Biochemist: A phenylalanine in a loop marks this site on a flavodoxin-like domain-containing protein from Vibrionaceae. We have a 65-residue minibinder against it.

The target: MAKIGVFVGSVFGGAEDVAQDVITQLSSNGHTAQLYLDPQLDDFLAYQNDTIVVITSTTGQGEVPDNLLPLYVALNDQFPLMPKLSYGVISMGDSSYGEDRYCGAGRQFDEMLQQLQAKPVAERLDIDACVSFDALEAALPWLSRFLKQIV

The starting binder: GLEEILRVLLRLVYEHRHDYSIVKVTASRFRKLFREGTPEERELVARYMRQARQIMLEAGGPPLQ

Backbone model:
């Protein structure tokens, strides 16, 4: 059983819906999972010796959604090293917007977490709306791998 | 029917493409109809959702996510 925080960036609610389904899957596998839709820095730091999943869409300019942006900025500003944090990232995007913008928010968050020395327990998942209309279905194989890698 | 509802939702996306609170609610309705649909209904919803995504792309808005 792991203590897991699920941190969400969403513009139109799609990533939030995926996160709710992920919470359900984590809980049915015996983990304690909590959803953060308005994440604060202290919420995130509480998981520094535990596990997190970041689930985020991307803005039209390839950036972090507004509800997640304050956390992203705070982590970059304070730069708290978290070498005992385990994490995964589910990034949602739309390749119709161009490859350089595609899944940009999730990529930036993943890169920042690596700079903070956090331990990725699975490779970042990029879900393209052009390819998969059912984001949860696309996430399930990744989540199975993620679950095998955590206590 | 379902297709009449989807046409209304698509019109709402077009008319309100710059009002993201309305687009968010409308997108939530599309996702609910998709989740609750039969395989045939899901294909129909997906066709309308593709058009909605195109509207947002052409308006310079974020991906419909």
């Amino acid at each position: 059983m792991a203590k897991i925080g699920v941190f969400v960036g969403s513009v139109f609610g799609g990533a939030e819906d995926v996160a709710q389904d992920v919470i359900t899957q984590l809980s049915s596998n015996g983990h304690t999972a909590q959803l953060y839709l308005d994440p604060q820095l202290d919420d995130f730091l509480a998981y520094q010796n535990d596990t997190i999943v970041v689930i985020t869409s991307t803005t039209g300019q390839g950036e972090v959604p507004d509800n997640l942006l304050p956390l992203y900025v705070a982590l970059n500003d304070q730069f708290p090293l978290m070498p005992k944090l385990s994490y995964g990232v589910i990034s949602m995007g739309d390749s119709s917007y161009g490859e350089d913008r595609y899944c940009g928010a999730g990529r930036q968050f993943d890169e920042m977490l690596q700079q903070l020395q956090a331990k990725p327990v699975a490779e970042r998942l990029d879900i393209d709306a052009c390819v998969s209309f059912d984001a949860l279905e696309a996430a399930l194989p990744w989540l199975s791998r993620f679950l095998k890698q955590i206590v | 029917g379902l297709e009449e509802i989807l046409r209304v939702l698509l019109r709402l996306v077009y008319e309100h493409r710059h009002d993201y609170s309305i687009v968010k609610v409308t997108a939530s309705r599309f996702r609910k109809l998709f989740r609750e649909g039969t395989p045939e209904e899901r294909e129909l919803v997906a066709r309308y959702m593709r058009q909605a995504r195109q509207i947002m792309l052409e308006a310079g808005g974020p991906p419909l996510q």

Structural biologist: That is the target's F12, which meets the binder's second and third helices and its tail. Every structure and outcome here is a computed prediction, with no laboratory measurement behind it.

Biochemist: Consider Q65→E, at the tip of the binder's tail. Does it raise, lower or preserve predicted binding?

Structural biologist: Roughly preserves it, so the parent stays. Glutamate gives up the hydrogen bond to target G93 but keeps backbone bonds to S10, G14 and A15, which may explain the tolerance.

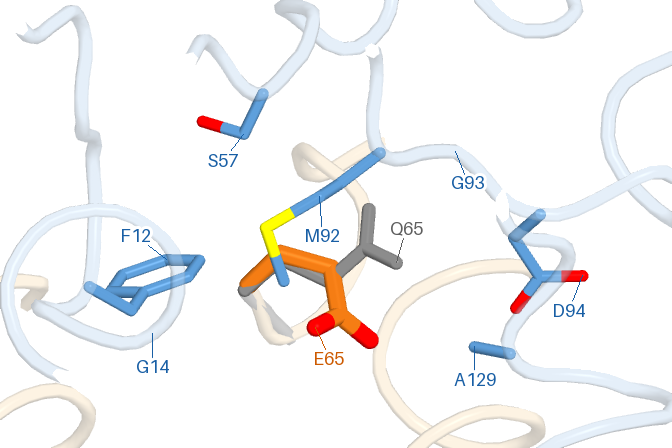
Q65→E near target G14, M92 and G93, with the old side chain gray, the new one orange and target residues blue. Here and below, any dashes link polar atoms that lie close in one sampled model; the discussion ignores those that don't recur across predictions.

Biochemist: Does A27→I/R31→K, in the second helix, favour binding or disfavour it?

Structural biologist: Strongly disfavours it in the prediction, with no reliable placement of the binder. In the parent, which we keep, A27 grazes target F12, while R31 bonds to F12's backbone and pairs with D17. Isoleucine might crowd the site, or lysine might fail to bridge both partners.

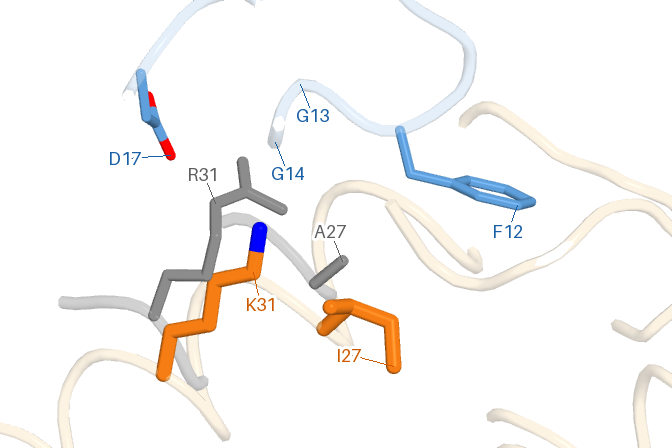
A27→I/R31→K with target F12, G13, G14 and D17.

Biochemist: Would L57→K/G61→E, in the third helix and tail, bind less well than the parent?

Structural biologist: No, it is predicted to bind better and becomes the parent. Like leucine, lysine lies against target S96 and Y97, but it adds hydrogen bonds to both. E61 keeps glycine's backbone bond to Y97. A long chain with a polar tip seems to suit 57, though neither replacement is isolated.

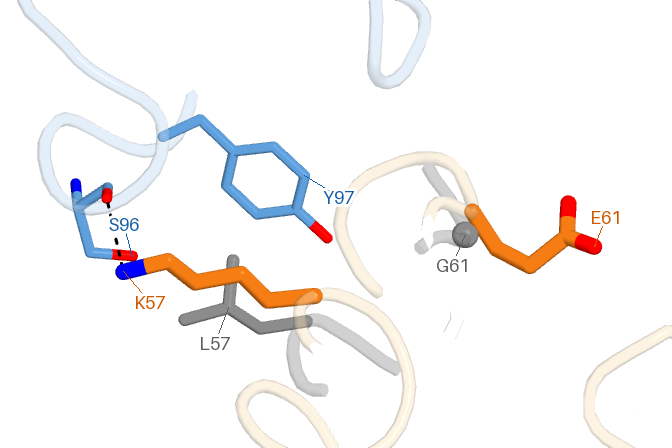
L57→K/G61→E beside target S96 and Y97.

Biochemist: Would P62→A, in the tail, help or hurt?

Structural biologist: Help, by the prediction, and it carries forward. Alanine loses proline's contact with target V11 but keeps F12, T59 and the backbone bond to Y97. Binder L64 regains contact with F12, perhaps because the tail settles more freely without proline's ring.

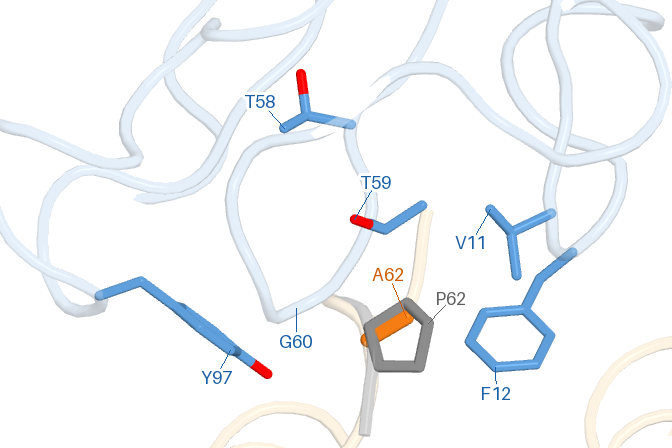
P62→A among target V11, F12, T59 and Y97.

Biochemist: Is R53→Q, in the third helix, a stronger or weaker binder?

Structural biologist: Weaker, as modelled, so it is set aside. Arginine reaches the backbone of target A129; the shorter glutamine bonds to D94 instead, and binder F34 loses touch with F133. That seems a poor trade in this parent.

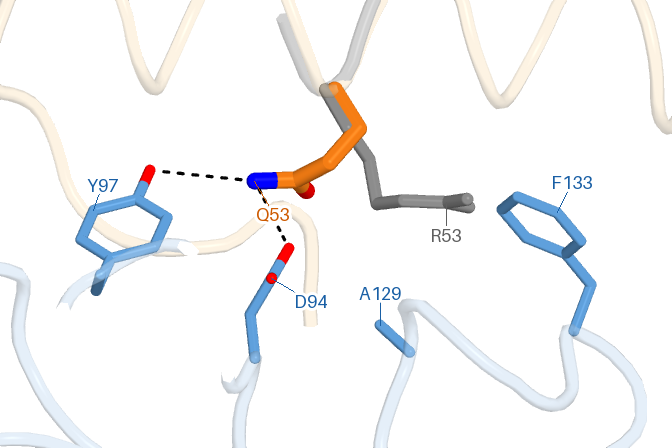
R53→Q with target D94, A129 and F133.

Biochemist: Consider V23→W/P63→V, in the second helix and tail. What happens to predicted binding?

Structural biologist: It falls steeply, with no trustworthy docking, so the parent stands. V23 normally touches target F12, and P63 rests against D94 and Y97. Tryptophan could be too bulky, or the tail could need that proline.

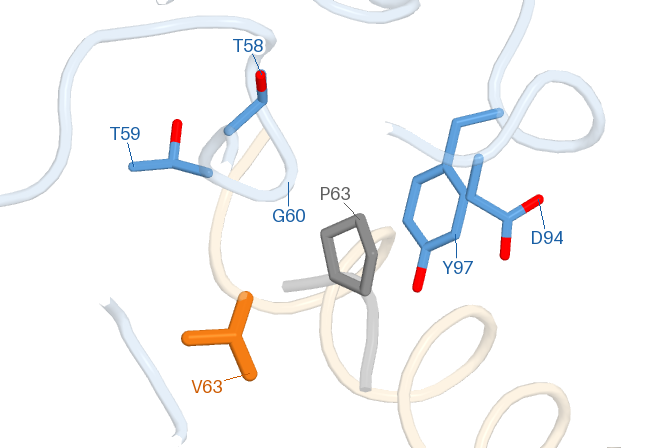
P63→V near target D94 and Y97, with the variant laid onto the parent's pose.

Biochemist: Does K24→T/A46→Y, in the second and third helices, favour binding?

Structural biologist: It is predicted to disfavour it heavily, and we drop it. Position 24 still touches target F12 and 46 still touches F133, while binder Q65 loses its backbone bond to G14. Those contacts hardly explain so large a fall.

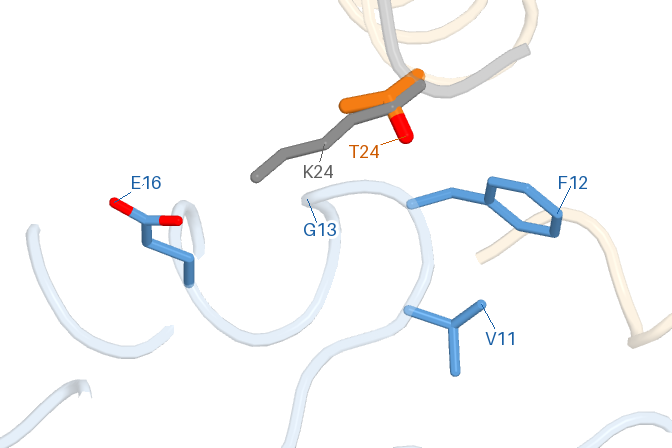
K24→T near target F12 and E16.

Biochemist: Would A46→G/A62→V bind less well than the parent?

Structural biologist: Yes, less well in the model, so both alanines stay. Valine keeps alanine's partners, but glycine nearly loses target F133, and Q65 again loses its bond to G14. Glycine can also loosen a helix, though either replacement could be responsible.

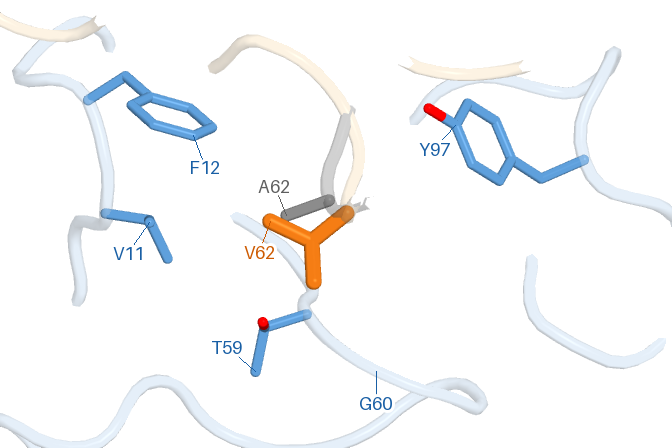
A62→V among target F12, T59 and Y97.

Biochemist: Would P63→Y alone help or hurt?

Structural biologist: Hurt badly: the prediction finds no dependable arrangement, and we keep proline. Its compact ring fits against target D94 and Y97 and restricts the backbone. Both designs that remove it fare very poorly, suggesting that its shape or stiffness matters.

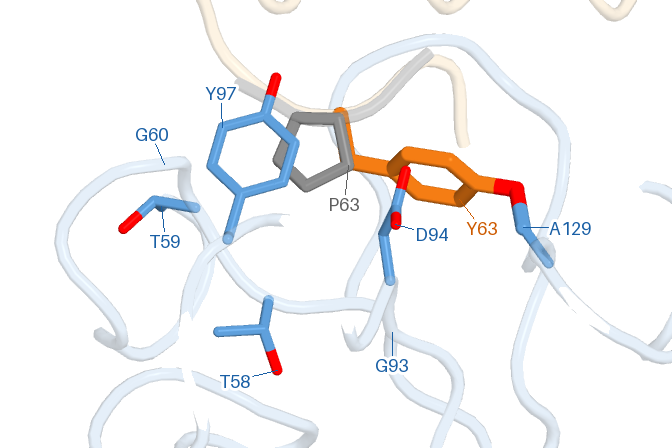
P63→Y near target T59, D94 and Y97.

Biochemist: Is K57→H stronger or weaker?

Structural biologist: Predicted weaker, so lysine remains. Histidine makes the same kinds of contact with target S96 and Y97, while Q65's bond to G14 disappears. The local contacts leave the result unexplained.

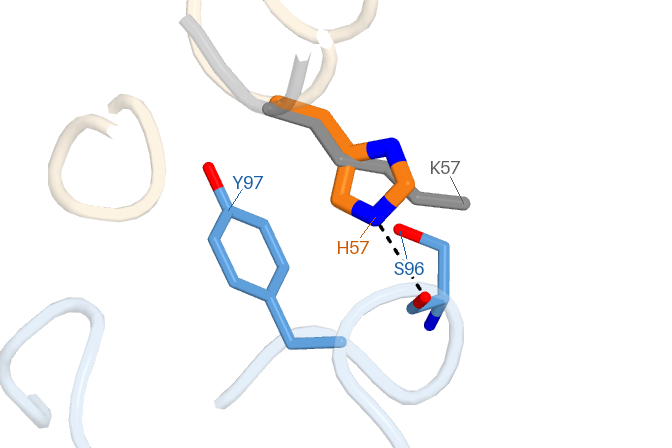
K57→H beside target S96 and Y97.

Biochemist: Consider R53→Q/Q65→W. Does it raise, lower or preserve binding?

Structural biologist: Raises it in the prediction, making this the parent. Tryptophan leaves glutamine's contacts with target G14, M92 and G93 to lie against F133, ring to ring. Q53 trades A129 for contact with D94 and a hydrogen bond to Y97, and binder R42 gains a salt bridge to D134. Since R53→Q alone hurts the same parent, I infer that tryptophan brings the gain, possibly in concert with Q53.

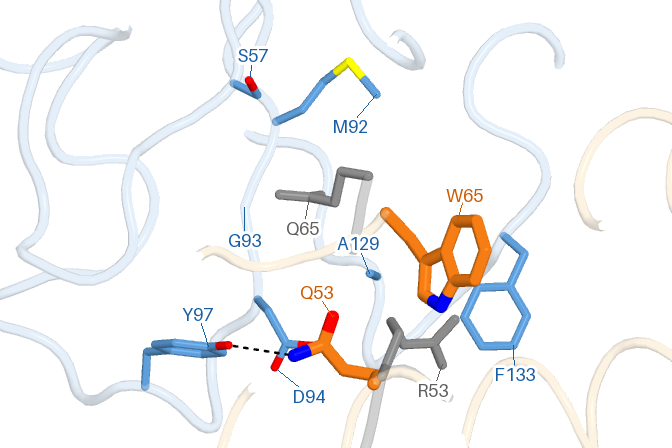
R53→Q/Q65→W with target M92, D94, Y97 and F133.

Biochemist: Does F34→Y/K57→E, in the second and third helices, favour binding or disfavour it?

Structural biologist: Disfavours it, as computed, and the parent holds. Tyrosine keeps phenylalanine's contacts with target F133 and D134. Glutamate stays with Y97 but loses S96, whose backbone oxygen would suit a donor like lysine. The added hydroxyl at 34 could also contribute.

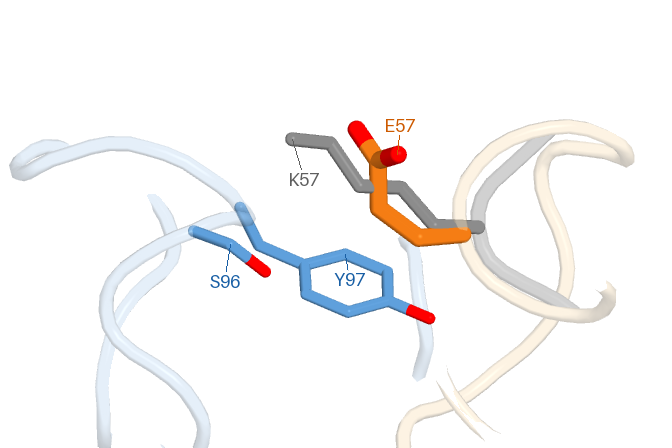
K57→E beside target S96 and Y97.

Biochemist: Would R50→E/Q53→H, both in the third helix, bind less well?

Structural biologist: Yes, that is the prediction, so neither is kept. Glutamate scarcely reaches target F133, which arginine lies against, and it adds negative charge to a binder facing an acidic site. Histidine swaps the bond to Y97 for bonds to D94 and S96. Their effects cannot be separated.

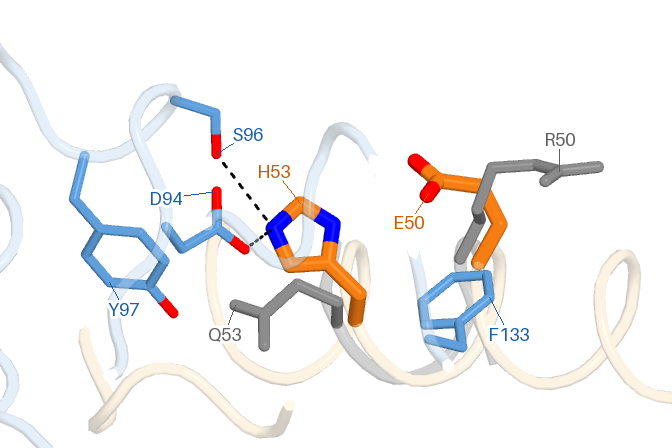
R50→E/Q53→H with target D94, S96, Y97 and F133.

Biochemist: Would V23→M help or hurt?

Structural biologist: Neither, really, in the model, so valine stays. Methionine touches target F12 just as valine does. There seems to be room for a longer, flexible hydrophobic chain, without a clear benefit.

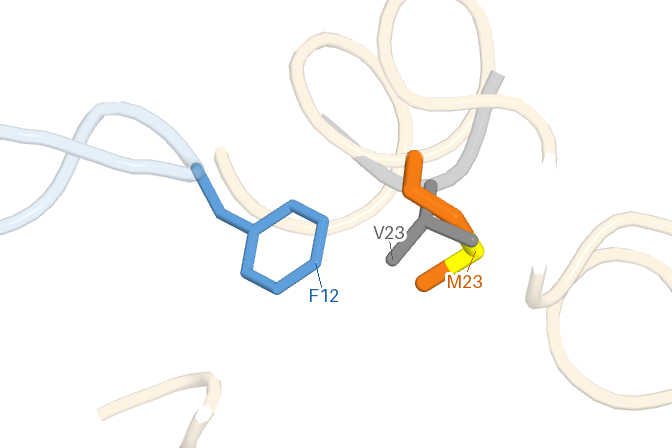
V23→M against target F12.

Biochemist: Is M49→E/K57→R, in the third helix, stronger or weaker?

Structural biologist: Predicted to be far weaker, and we discard it. Arginine keeps target S96 and Y97, but glutamate all but loses methionine's contact with F133. Binder F34 and W65 leave that ring too. Disrupting this hydrophobic cluster is a plausible cause, although arginine may share the blame.

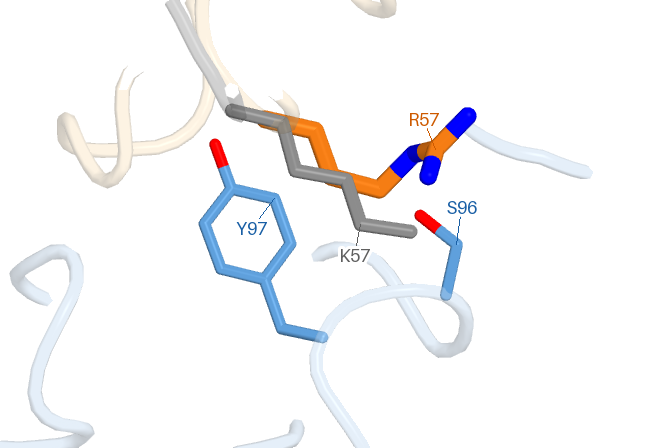
K57→R beside target S96 and Y97.

Biochemist: Consider Q53→M/K57→Y. Which way does predicted binding move?

Structural biologist: Down, so the parent is unchanged. Methionine leaves target D94 and Y97 for A129 and F133. Tyrosine stays against S96 and Y97 but lacks lysine's bond to the S96 backbone. This polar patch may be poorly served by the more hydrophobic pair.

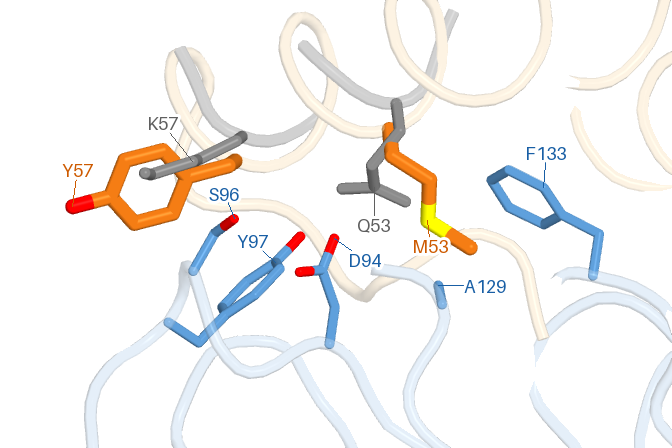
Q53→M/K57→Y with target D94, S96, Y97, A129 and F133.

Biochemist: Which design comes out best overall?

Structural biologist: The one carrying R53→Q/L57→K/G61→E/P62→A/Q65→W. It is predicted to bind far better than the start, with a confidently modelled interface.

Its sequence: GLEEILRVLLRLVYEHRHDYSIVKVTASRFRKLFREGTPEERELVARYMRQAQQIMKEAGEAPLW

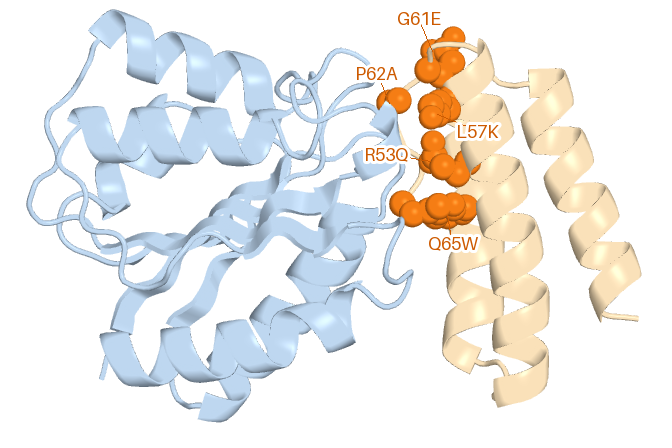
The final complex, with the target pale blue, the binder pale orange and the side chains that differ from the start as orange spheres.

Biochemist: So what does this target want from a binder?

Structural biologist: The predictions favour covering its aromatic rings. Target F12 is surrounded by binder Y20, V23, K24, M56, A62 and L64, with valine or methionine acceptable at 23 and alanine preferred to proline at 62. Target F133 takes F34, A46, M49, R50 and W65, mostly aromatic or long aliphatic surfaces. By target Y97, the best design has proline at 63, lysine at 57 to reach the S96 backbone, and glutamine at 53 when paired with W65. Basic residues at 24, 31, 35 and 42 meet the target's acidic E16, D17, D21 and D134.

The predictions argue against replacing P63 with tyrosine or K57 with histidine. On the less certain evidence of paired replacements, they also discourage acids facing F133, glycine or tyrosine at 46, added bulk at 27, tryptophan at 23 and the loss of R31.